The site on this bacterial DUF4391 domain-containing protein posed a mixed chemical problem. Aliphatic and aromatic side chains lay beside charged residues and exposed backbone groups, so a binder had to cover a greasy surface while accommodating its polar neighbours. All structures and binding effects described here were computed, and none was measured.

Target sequence: MDFFNLPNQSKVARVIPKNAFDEYTSTKQKRLLTDLVLRITWTHKLSRETINLEAKEILEIQVFKVELKQKADISKILDIIDKAIPYHIVFWIEFKQQAYLSSALKHSHPNSDDISVIDWRFNCHWFNIDTNTYVFNLNKSIDAVFKNMCVQLTGKPLFDQKPFSLILKNEKEINRLENEIDRLKKSLRQAKQFNKKVELNIELQSKLELLKQVESRTF

Starting minibinder, 65 residues: MEVDEEEMEKVMKLLRKKAKKLYGSTSFFFWRIFMRVTDSDNFEEQLEAVEEYFEEEEKKRKKKK

This is the structural model for those sequences.
């Protein structure tokens, strides 16, 4: 099934054996991949040749479908694949009738062009496949196509007009605040002294308000 | 236009063997090469493309000596 209705010229449709990543995995990571992943399919190649767009810094986008054995966050597995492959990838992760998308902005390792260093991984929430609204906007350049997909995953369409550096700063701030809020909620549940609960709740409300401001910010 | 998973494993095995012989590493540029030589959806052509790629690389290596 072509969830993105991409040009036929960009179609690959090749199953990638899971052992193709053995040289990049520890014993524990290989077991995790085997336990969670049913099948990896290289579905599309988006390049100058297949979609007639110029490539600048991002030369190609590979589209991978990952079918899971159980519903799970597989970011650690996706990181292995993204580090091993020198092209940018958009992942469609699927379990039964649900899916989510993941893509990582990355750059070449300074000591090896064959290894990538991940700058940030964008994920959307799980959705029912029938309600998919994510689309590749095939215009301008390969770089713009990839950036637009990452922006869709953030849920903030105005970010398409901003450089990646500002988008990453905002996404990192949101993540930092969410982690702090989770930590404060856990501490609040465990606190026994009234004055400690009051202190934690004041800090929690301050962080929640800041998160709301950052999430609504358009720059 | 699916390719049998077993056939893809054979293409990867040949590629890794050739890369180890020429570069001393089974992972050196593996994915860059693999994604080029599998443009054809014909298994025999994919095997030939691996052979041709490494023949050209051997020529380049000899020319630099």
């Amino acid at each position: 099934m072509d969830f993105f209705n991409l040009p036929n010229q960009s179609k690959v449709a090749r199953v990638i054996p899971k052992n193709a990543f053995d040289e990049y995995t520890s014993t524990k990571q290989k077991r995790l991949l085997t336990d969670l992943v049913l099948r990896i399919t290289w579905t599309h190649k988006l390049s100058r040749e297949t979609i007639n767009l110029e490539a600048k810094e991002i030369l190609e986008i590979q589209v991978f479908k990952v079918e899971l054995k159980q519903k799970a966050d597989i970011s650690k597995i996706l990181d292995i694949i993204d580090k091993a492959i020198p092209y940018h990838i958009v992942f469609w992760i699927e379990f039964k009738q649900q899916a989510y998308l993941s893509s990582a902005l990355k750059h070449s390792h300074p000591n090896s062009d064959d290894i990538s260093v991940i700058d940030w991984r964008f994920n959307c929430h799980w959705f029912n496949i029938d309600t998919n609204t994510y689309v590749f906007n095939l215009n301008k350049s390969i770089d713009a196509v990839f950036k637009n997909m990452c922006v869709q995953l953030t849920g903030k369409p105005l970010f398409d007009q901003k450089p990646f550096s500002l988008i990453l700063k905002n996404e990192k701030e949101i993540n930092r605040l969410e982690n702090e809020i989770d930590r404060l909620k856990k501490s609040l549940r465990q606190a026994k002294q009234f004055n400690k609960k009051v202190e934690l709740n004041i800090e929690l409300q301050s962080k929640l308000e800041l998160l709301k401001q950052v999430e609504s910010r358009t720059f | 236009m699916e390719v049998d998973e077993e056939e893809m494993e054979k293409v990867m095995k040949l590629l890794r063997k050739k890369a180890k012989k020429l570069y001393g590493s089974t992972s050196f540029f593996f994915w860059r090469i693999f994604m080029r030589v599998t443009d054809s959806d014909n298994f025999e052509e994919q095997l030939e493309a691996v052979e041709e790629y490494f023949e050209e690389e051997e020529k380049k290596r000899k020319k630099k000596k």

In the starting model, the binder's first helix laid Met8 and Met12 against the target around Pro17. Its second helix set Trp31 among target Ile16, Ala20, Phe21, Tyr24, Ala84 and Ile85, and Met35 against a patch that included target Trp42, Phe64 and Tyr87. The loops flanking that helix made polar contacts with target Arg14, Glu23, Lys45 and Asp114. This design was the first lead, and each step mutated whichever binder led at the time.

Step 1 changed aspartate 39 to glutamine, in the loop after the second helix, and was predicted to stabilize the complex. Asp39 had formed a salt bridge with target Lys45, whereas Gln39 hydrogen-bonded through its backbone to target Arg14. Binder Val3 lost its contact with that arginine. The neutral residue may have let the loop settle better against the target strand, and this variant became the current lead.

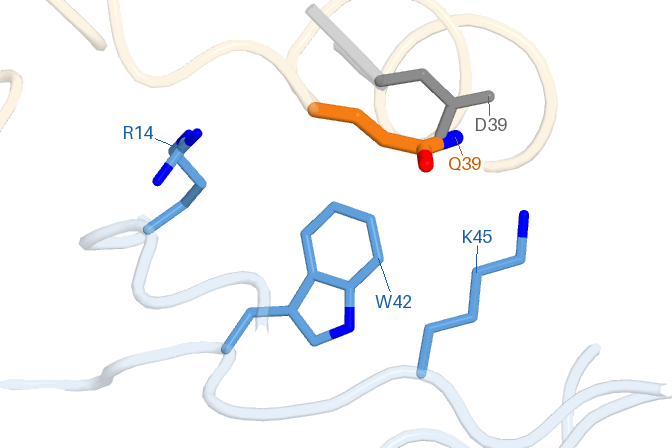
Aspartate 39 to glutamine, with the old side chain in gray, the new one in orange, and target Arg14, Trp42 and Lys45 in blue. Dashes in these pictures mark polar contacts in a single prediction; only those that persist from model to model count as bonds in the text.

In step 2, arginine 32 to histidine in the second helix weakened the modelled interaction. Arg32 had rested against target Pro86, hydrogen-bonded to the Asp113 backbone and paired with Asp114. His32 instead made a hydrogen bond to target Tyr87. A short, mostly neutral ring was probably a poor partner for the acidic loop, and the arginine stayed.

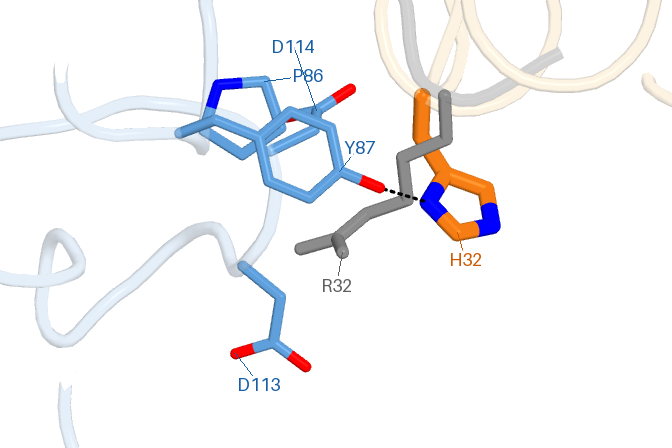
Arginine 32 to histidine beside target Pro86, Tyr87, Asp113 and Asp114.

Step 3 combined tryptophan 31 to phenylalanine with serine 40 to isoleucine, leaving predicted stability about the same. The smaller ring occupied much the same hydrophobic pocket, losing target Ile16 and reaching Tyr24. Loop residue 40 kept its bond to target Arg14, as a backbone contact can. Among other shifts, binder Arg16 lost its salt bridge to target Glu23, while binder Ser27 gained contacts there and at Tyr24. The current lead was retained.

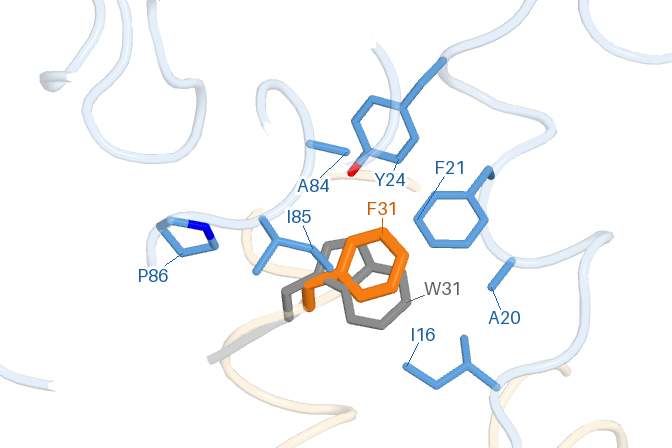
Tryptophan 31 to phenylalanine among target Ile16, Ala20, Phe21, Tyr24, Ala84 and Ile85.

Step 4 made two mutations in the first helix, glutamate 5 to arginine and methionine 12 to tyrosine, and was predicted to destabilize the complex greatly. Glu5 had touched target Val15 and Pro17, and Met12 had touched target Pro17, Asn19 and Ala20. The variant could not be placed reliably on the target, so contacts could not distinguish the charge reversal from the added bulk. Both were dropped.

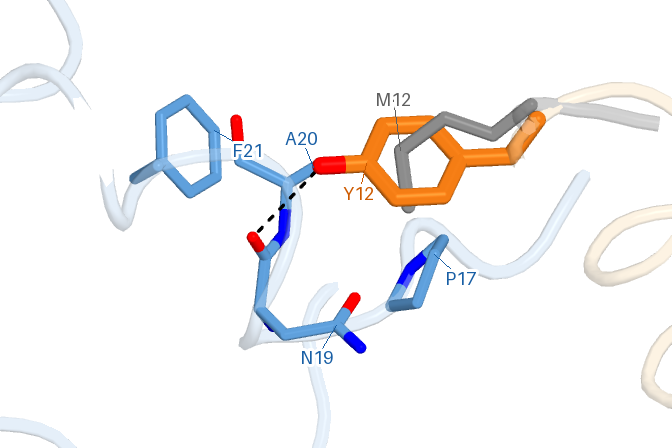
Methionine 12 to tyrosine, shown with target Pro17, Asn19, Ala20 and Phe21.

With methionine 8 to phenylalanine, step 5 made the modelled interaction far weaker. Met8, in the first helix, had lain against target Pro17, but no trustworthy arrangement emerged for the mutant. Perhaps a rigid ring could not fit where a flexible chain had. Methionine was kept.

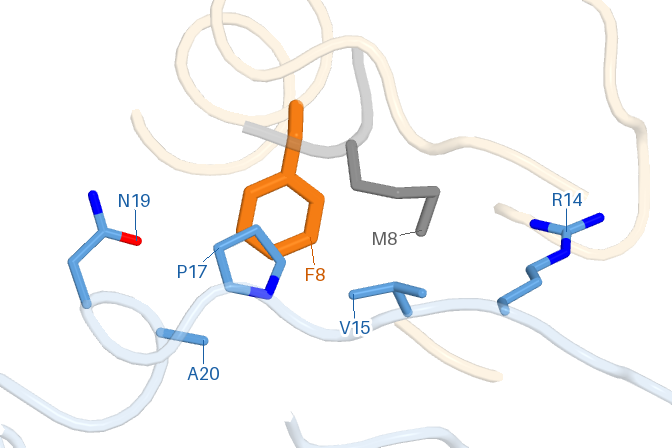
Methionine 8 to phenylalanine, shown with target Arg14, Val15, Pro17, Asn19 and Ala20.

Step 6 paired two loop mutations, phenylalanine 29 to methionine and glutamine 39 to aspartate, with no appreciable change in predicted stability. Met29 kept the backbone hydrogen bond to target Asp114 but lost the packing against it, and Asp39 traded the bond to target Arg14 for its old Lys45 salt bridge. The contacts did not explain why reversing step 1 cost so little here. Neither mutation was adopted.

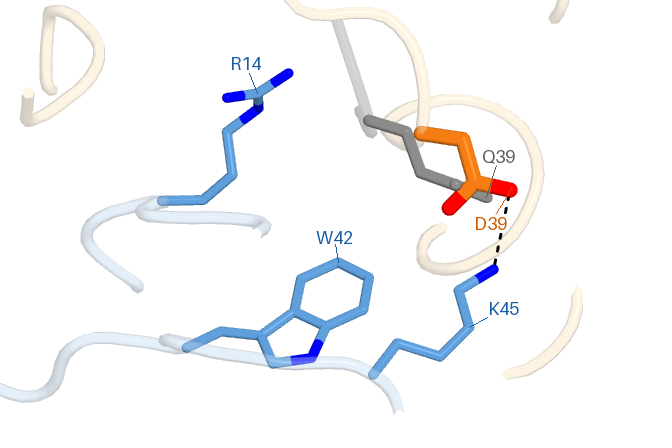
Glutamine 39 to aspartate near target Arg14, Trp42 and Lys45.

Arginine 32 to leucine, in step 7, was predicted to destabilize the complex. Leu32 made nonpolar contact with target Pro86 and Tyr87 but could not replace the bonds to Asp113 and Asp114. Gains elsewhere, including a salt bridge from binder Asp41 to target Arg14, apparently did not compensate, and the current lead stood.

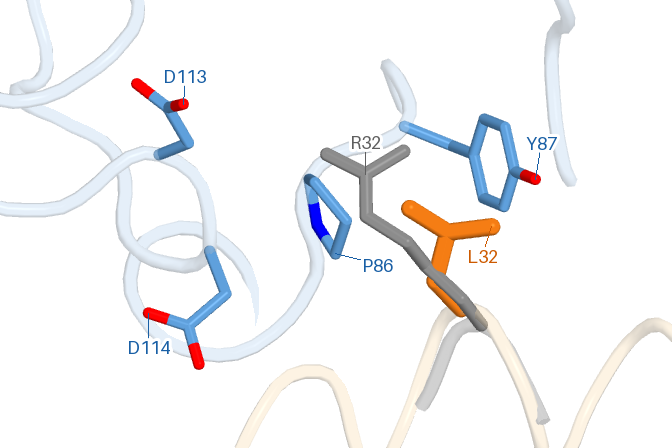
Arginine 32 to leucine beside target Pro86, Tyr87, Asp113 and Asp114.

Step 8 tried arginine 32 to lysine, and the modelled interaction again got weaker. Lys32 touched only target Pro86, despite keeping the positive charge. Together with histidine and leucine, this suggested that the acidic loop needed the reach and hydrogen-bonding geometry of arginine's guanidinium group. Arg32 remained.

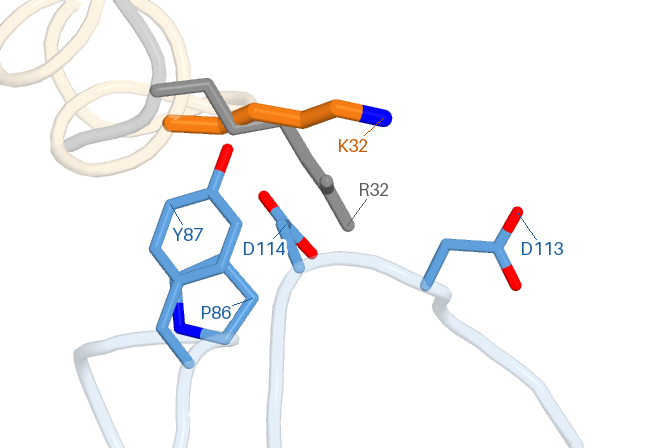
Arginine 32 to lysine with target Pro86, Tyr87, Asp113 and Asp114.

In step 9, tryptophan 31 to arginine was predicted to destabilize the complex severely. The indole on the second helix had been surrounded by target Ile16, Ala20, Phe21, Ala84 and Ile85, and the mutant had no dependable bound geometry. Since phenylalanine had been tolerated, the likely problem was placing a charge in a nonpolar pocket. The mutation was discarded.

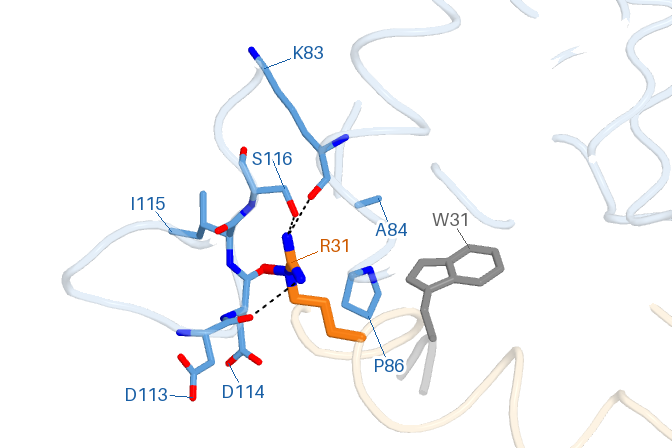
Tryptophan 31 to arginine, shown with target Lys83, Ala84, Pro86, Asp113 and Asp114.

Step 10 introduced methionine 12 to phenylalanine and, in the loop between the helices, threonine 26 to lysine. The modelled interaction weakened. Phe12 kept target Pro17 and Ala20 but lost Asn19, while Lys26 leaned on target Tyr24 in place of threonine's hydrogen bond to Glu23. Binder Glu5 and Phe28 found new partners, but Glu5 and Met8 left target Pro17, and Phe29 lost its hydrogen bond to target Asp114. Neither mutation could be blamed alone, and neither was kept.

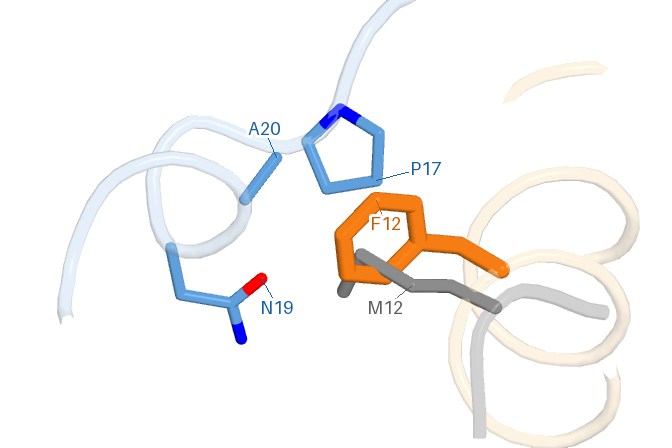
Methionine 12 to phenylalanine near target Pro17, Asn19 and Ala20.

Step 11 introduced methionine 12 to glutamine and, in the same loop, phenylalanine 28 to lysine. The pair was predicted to stabilize the complex. Gln12 gave up target Pro17, stayed against Ala20 and hydrogen-bonded to Asn19, while residue 28 only grazed target Asp114 before and after. Binder Asp4 and Met8 gained contacts with target Val15, and Trp31 bonded to target Tyr24, though Glu5 and Met35 lost some packing. Matching one amide with another was a plausible cause, but it was not isolated. Both mutations entered the current lead.

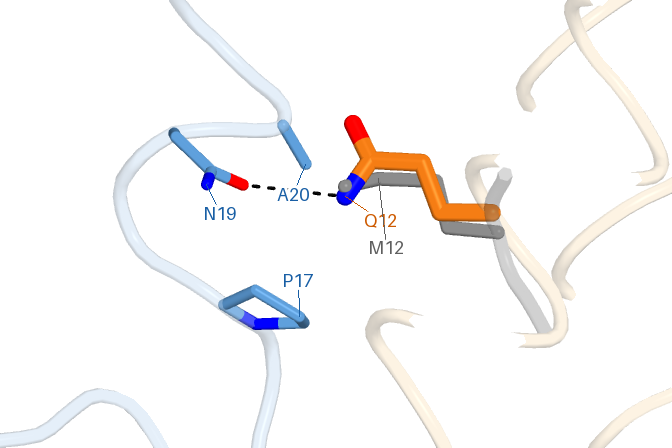
Methionine 12 to glutamine near target Pro17, Asn19 and Ala20.

Aspartate 41 to alanine, in step 12, left the modelled interaction essentially unchanged. Either residue at this loop position only brushed target Arg14, so the carboxylate seemed to contribute little. Binder Gln39 lost its packing against target Lys45 without evident cost. The alanine was not carried forward.

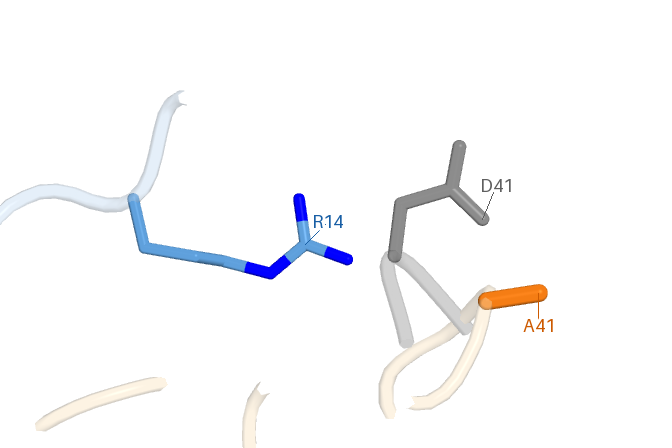
Aspartate 41 to alanine beside target Arg14.

Step 13 combined glutamate 9 to phenylalanine with phenylalanine 29 to isoleucine and was predicted to destabilize the complex. In the first helix, Glu9 had touched target Pro17 and hydrogen-bonded to Asn19, whereas Phe9 merely lay against Asn19. Ile29 retained only the backbone bond to target Asp114, and binder Met8 lost target Val15. Depriving Asn19 of a polar partner may have mattered, though the mutations were not separated. The current lead stayed as it was.

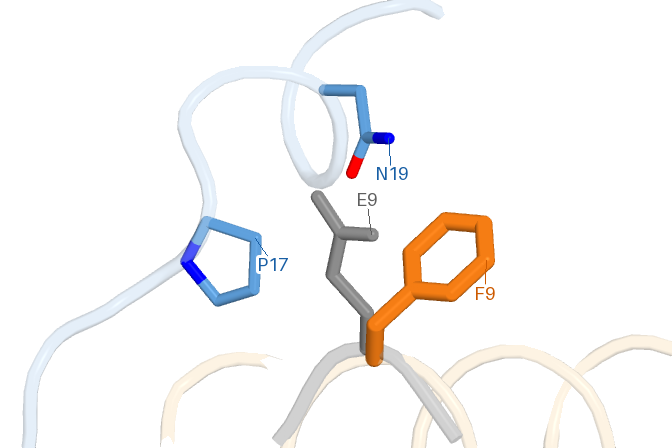
Glutamate 9 to phenylalanine with target Pro17 and Asn19.

In step 14, aspartate 4 to glutamate and leucine 15 to valine, both in the first helix, made the modelled interaction stronger. Asp4 had hydrogen-bonded to the backbone of target Val15, while Glu4 only skimmed target Ala13, Arg14 and Val15. Residue 15 had no persistent target contact in either form, and binder Gln39 lost packing against target Lys45. The contacts did not account for the gain. Both mutations were carried forward.

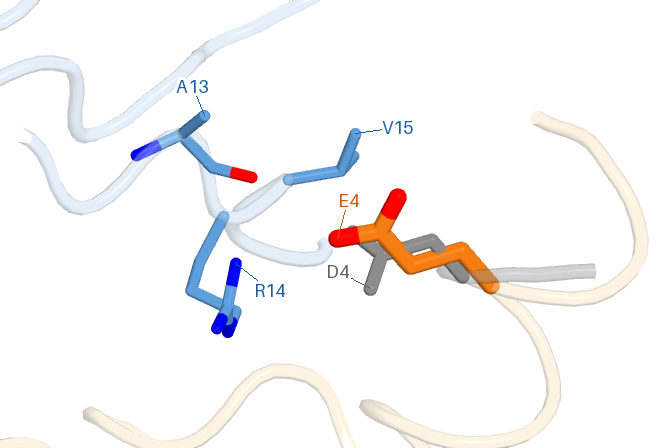
Aspartate 4 to glutamate near target Ala13, Arg14 and Val15.

Step 15 changed glutamine 12 to tryptophan, and the modelled interaction became much weaker. Trp12 still touched target Ala20 but lost the hydrogen bond to Asn19. Binder Glu9 also left target Pro17, and the hydrogen bonds from binder Arg16 to target Ala20 and binder Trp31 to target Tyr24 disappeared. The large ring probably displaced its neighbours, consistent with the earlier tyrosine and phenylalanine variants. Gln12 was retained.

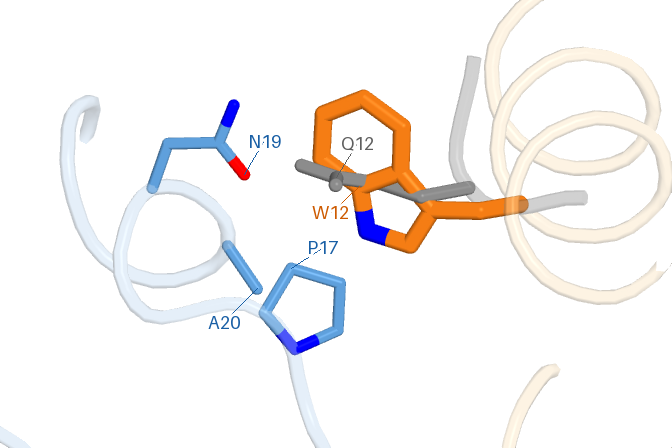
Glutamine 12 to tryptophan beside target Pro17, Asn19 and Ala20.

Phenylalanine 29 to glycine and serine 40 to lysine, in step 16, left predicted stability about level. Both loop positions kept their backbone hydrogen bonds, to target Asp114 and Arg14 respectively, which suggested that their side chains mattered little. Binder Trp31 lost packing against target Tyr24, and Gln39 lost its bonds to target Arg14 and Lys45, without a clear net penalty. The current lead was unchanged.

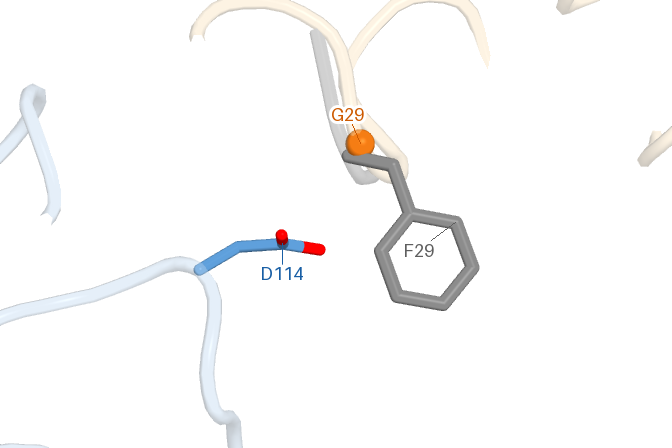
Phenylalanine 29 to glycine next to target Asp114.

Step 17 paired methionine 8 to valine with aspartate 41 to asparagine and was predicted to destabilize the complex greatly. Val8 touched target Arg14 and Pro17 but no longer reached Val15, while Asn41 gained a hydrogen bond to target Arg14. Binder Met35 regained target Ile85, but Trp31 lost its hydrogen bond to target Tyr24 and Arg32 its salt bridge to target Asp114. Short, branched valine may have suited the helix and surface poorly, although its effect was not isolated. Both mutations were rejected.

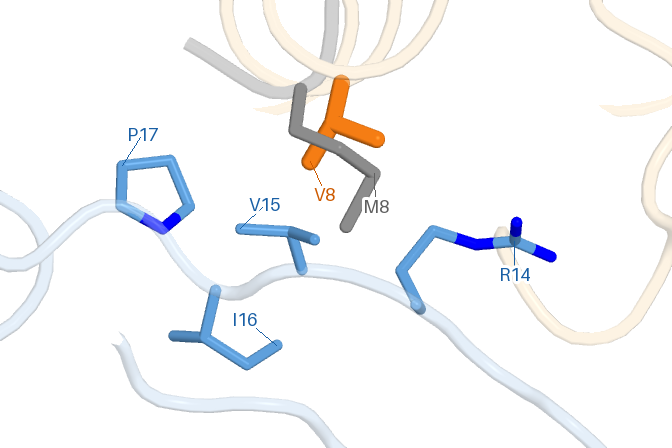
Methionine 8 to valine with target Arg14, Val15, Ile16 and Pro17.

The best design overall was the lead from step 14, whose modelled interaction was far stronger than the starting one and whose interface was predicted with confidence. It carried aspartate 4 to glutamate, methionine 12 to glutamine, leucine 15 to valine, phenylalanine 28 to lysine and aspartate 39 to glutamine.

Final sequence: MEVEEEEMEKVQKLVRKKAKKLYGSTSKFFWRIFMRVTQSDNFEEQLEAVEEYFEEEEKKRKKKK

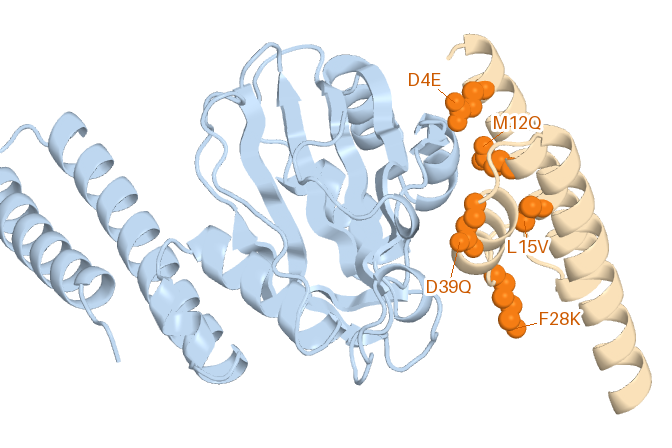
The final complex, with the target in pale blue, the binder in pale orange and the side chains that differ from the start as orange spheres.

The predictions favored a hydrophobic centre with closely matched polar residues around it. Binder position 31 suited an aromatic ring, tryptophan or apparently phenylalanine, in the pocket around target Phe21 and Ile85. Binder Met35 covered the patch at target Trp42, though it was never varied. Position 32 favored arginine for target Asp113 and Asp114. Along the first helix, the preferred designs had flexible methionine at 8, glutamate at 9 and glutamine at 12, the last facing target Asn19. Glutamine was favored at 39, less consistently, while 29 and 40 bonded through their backbones and accepted varied side chains.

The predictions argued most clearly against arginine at binder position 31, replacements for Arg32, and bulky rings at 8 or 12. Valine at 8, phenylalanine at 9, arginine at 5 and lysine at 26 were also suspect, but each was seen only alongside another mutation.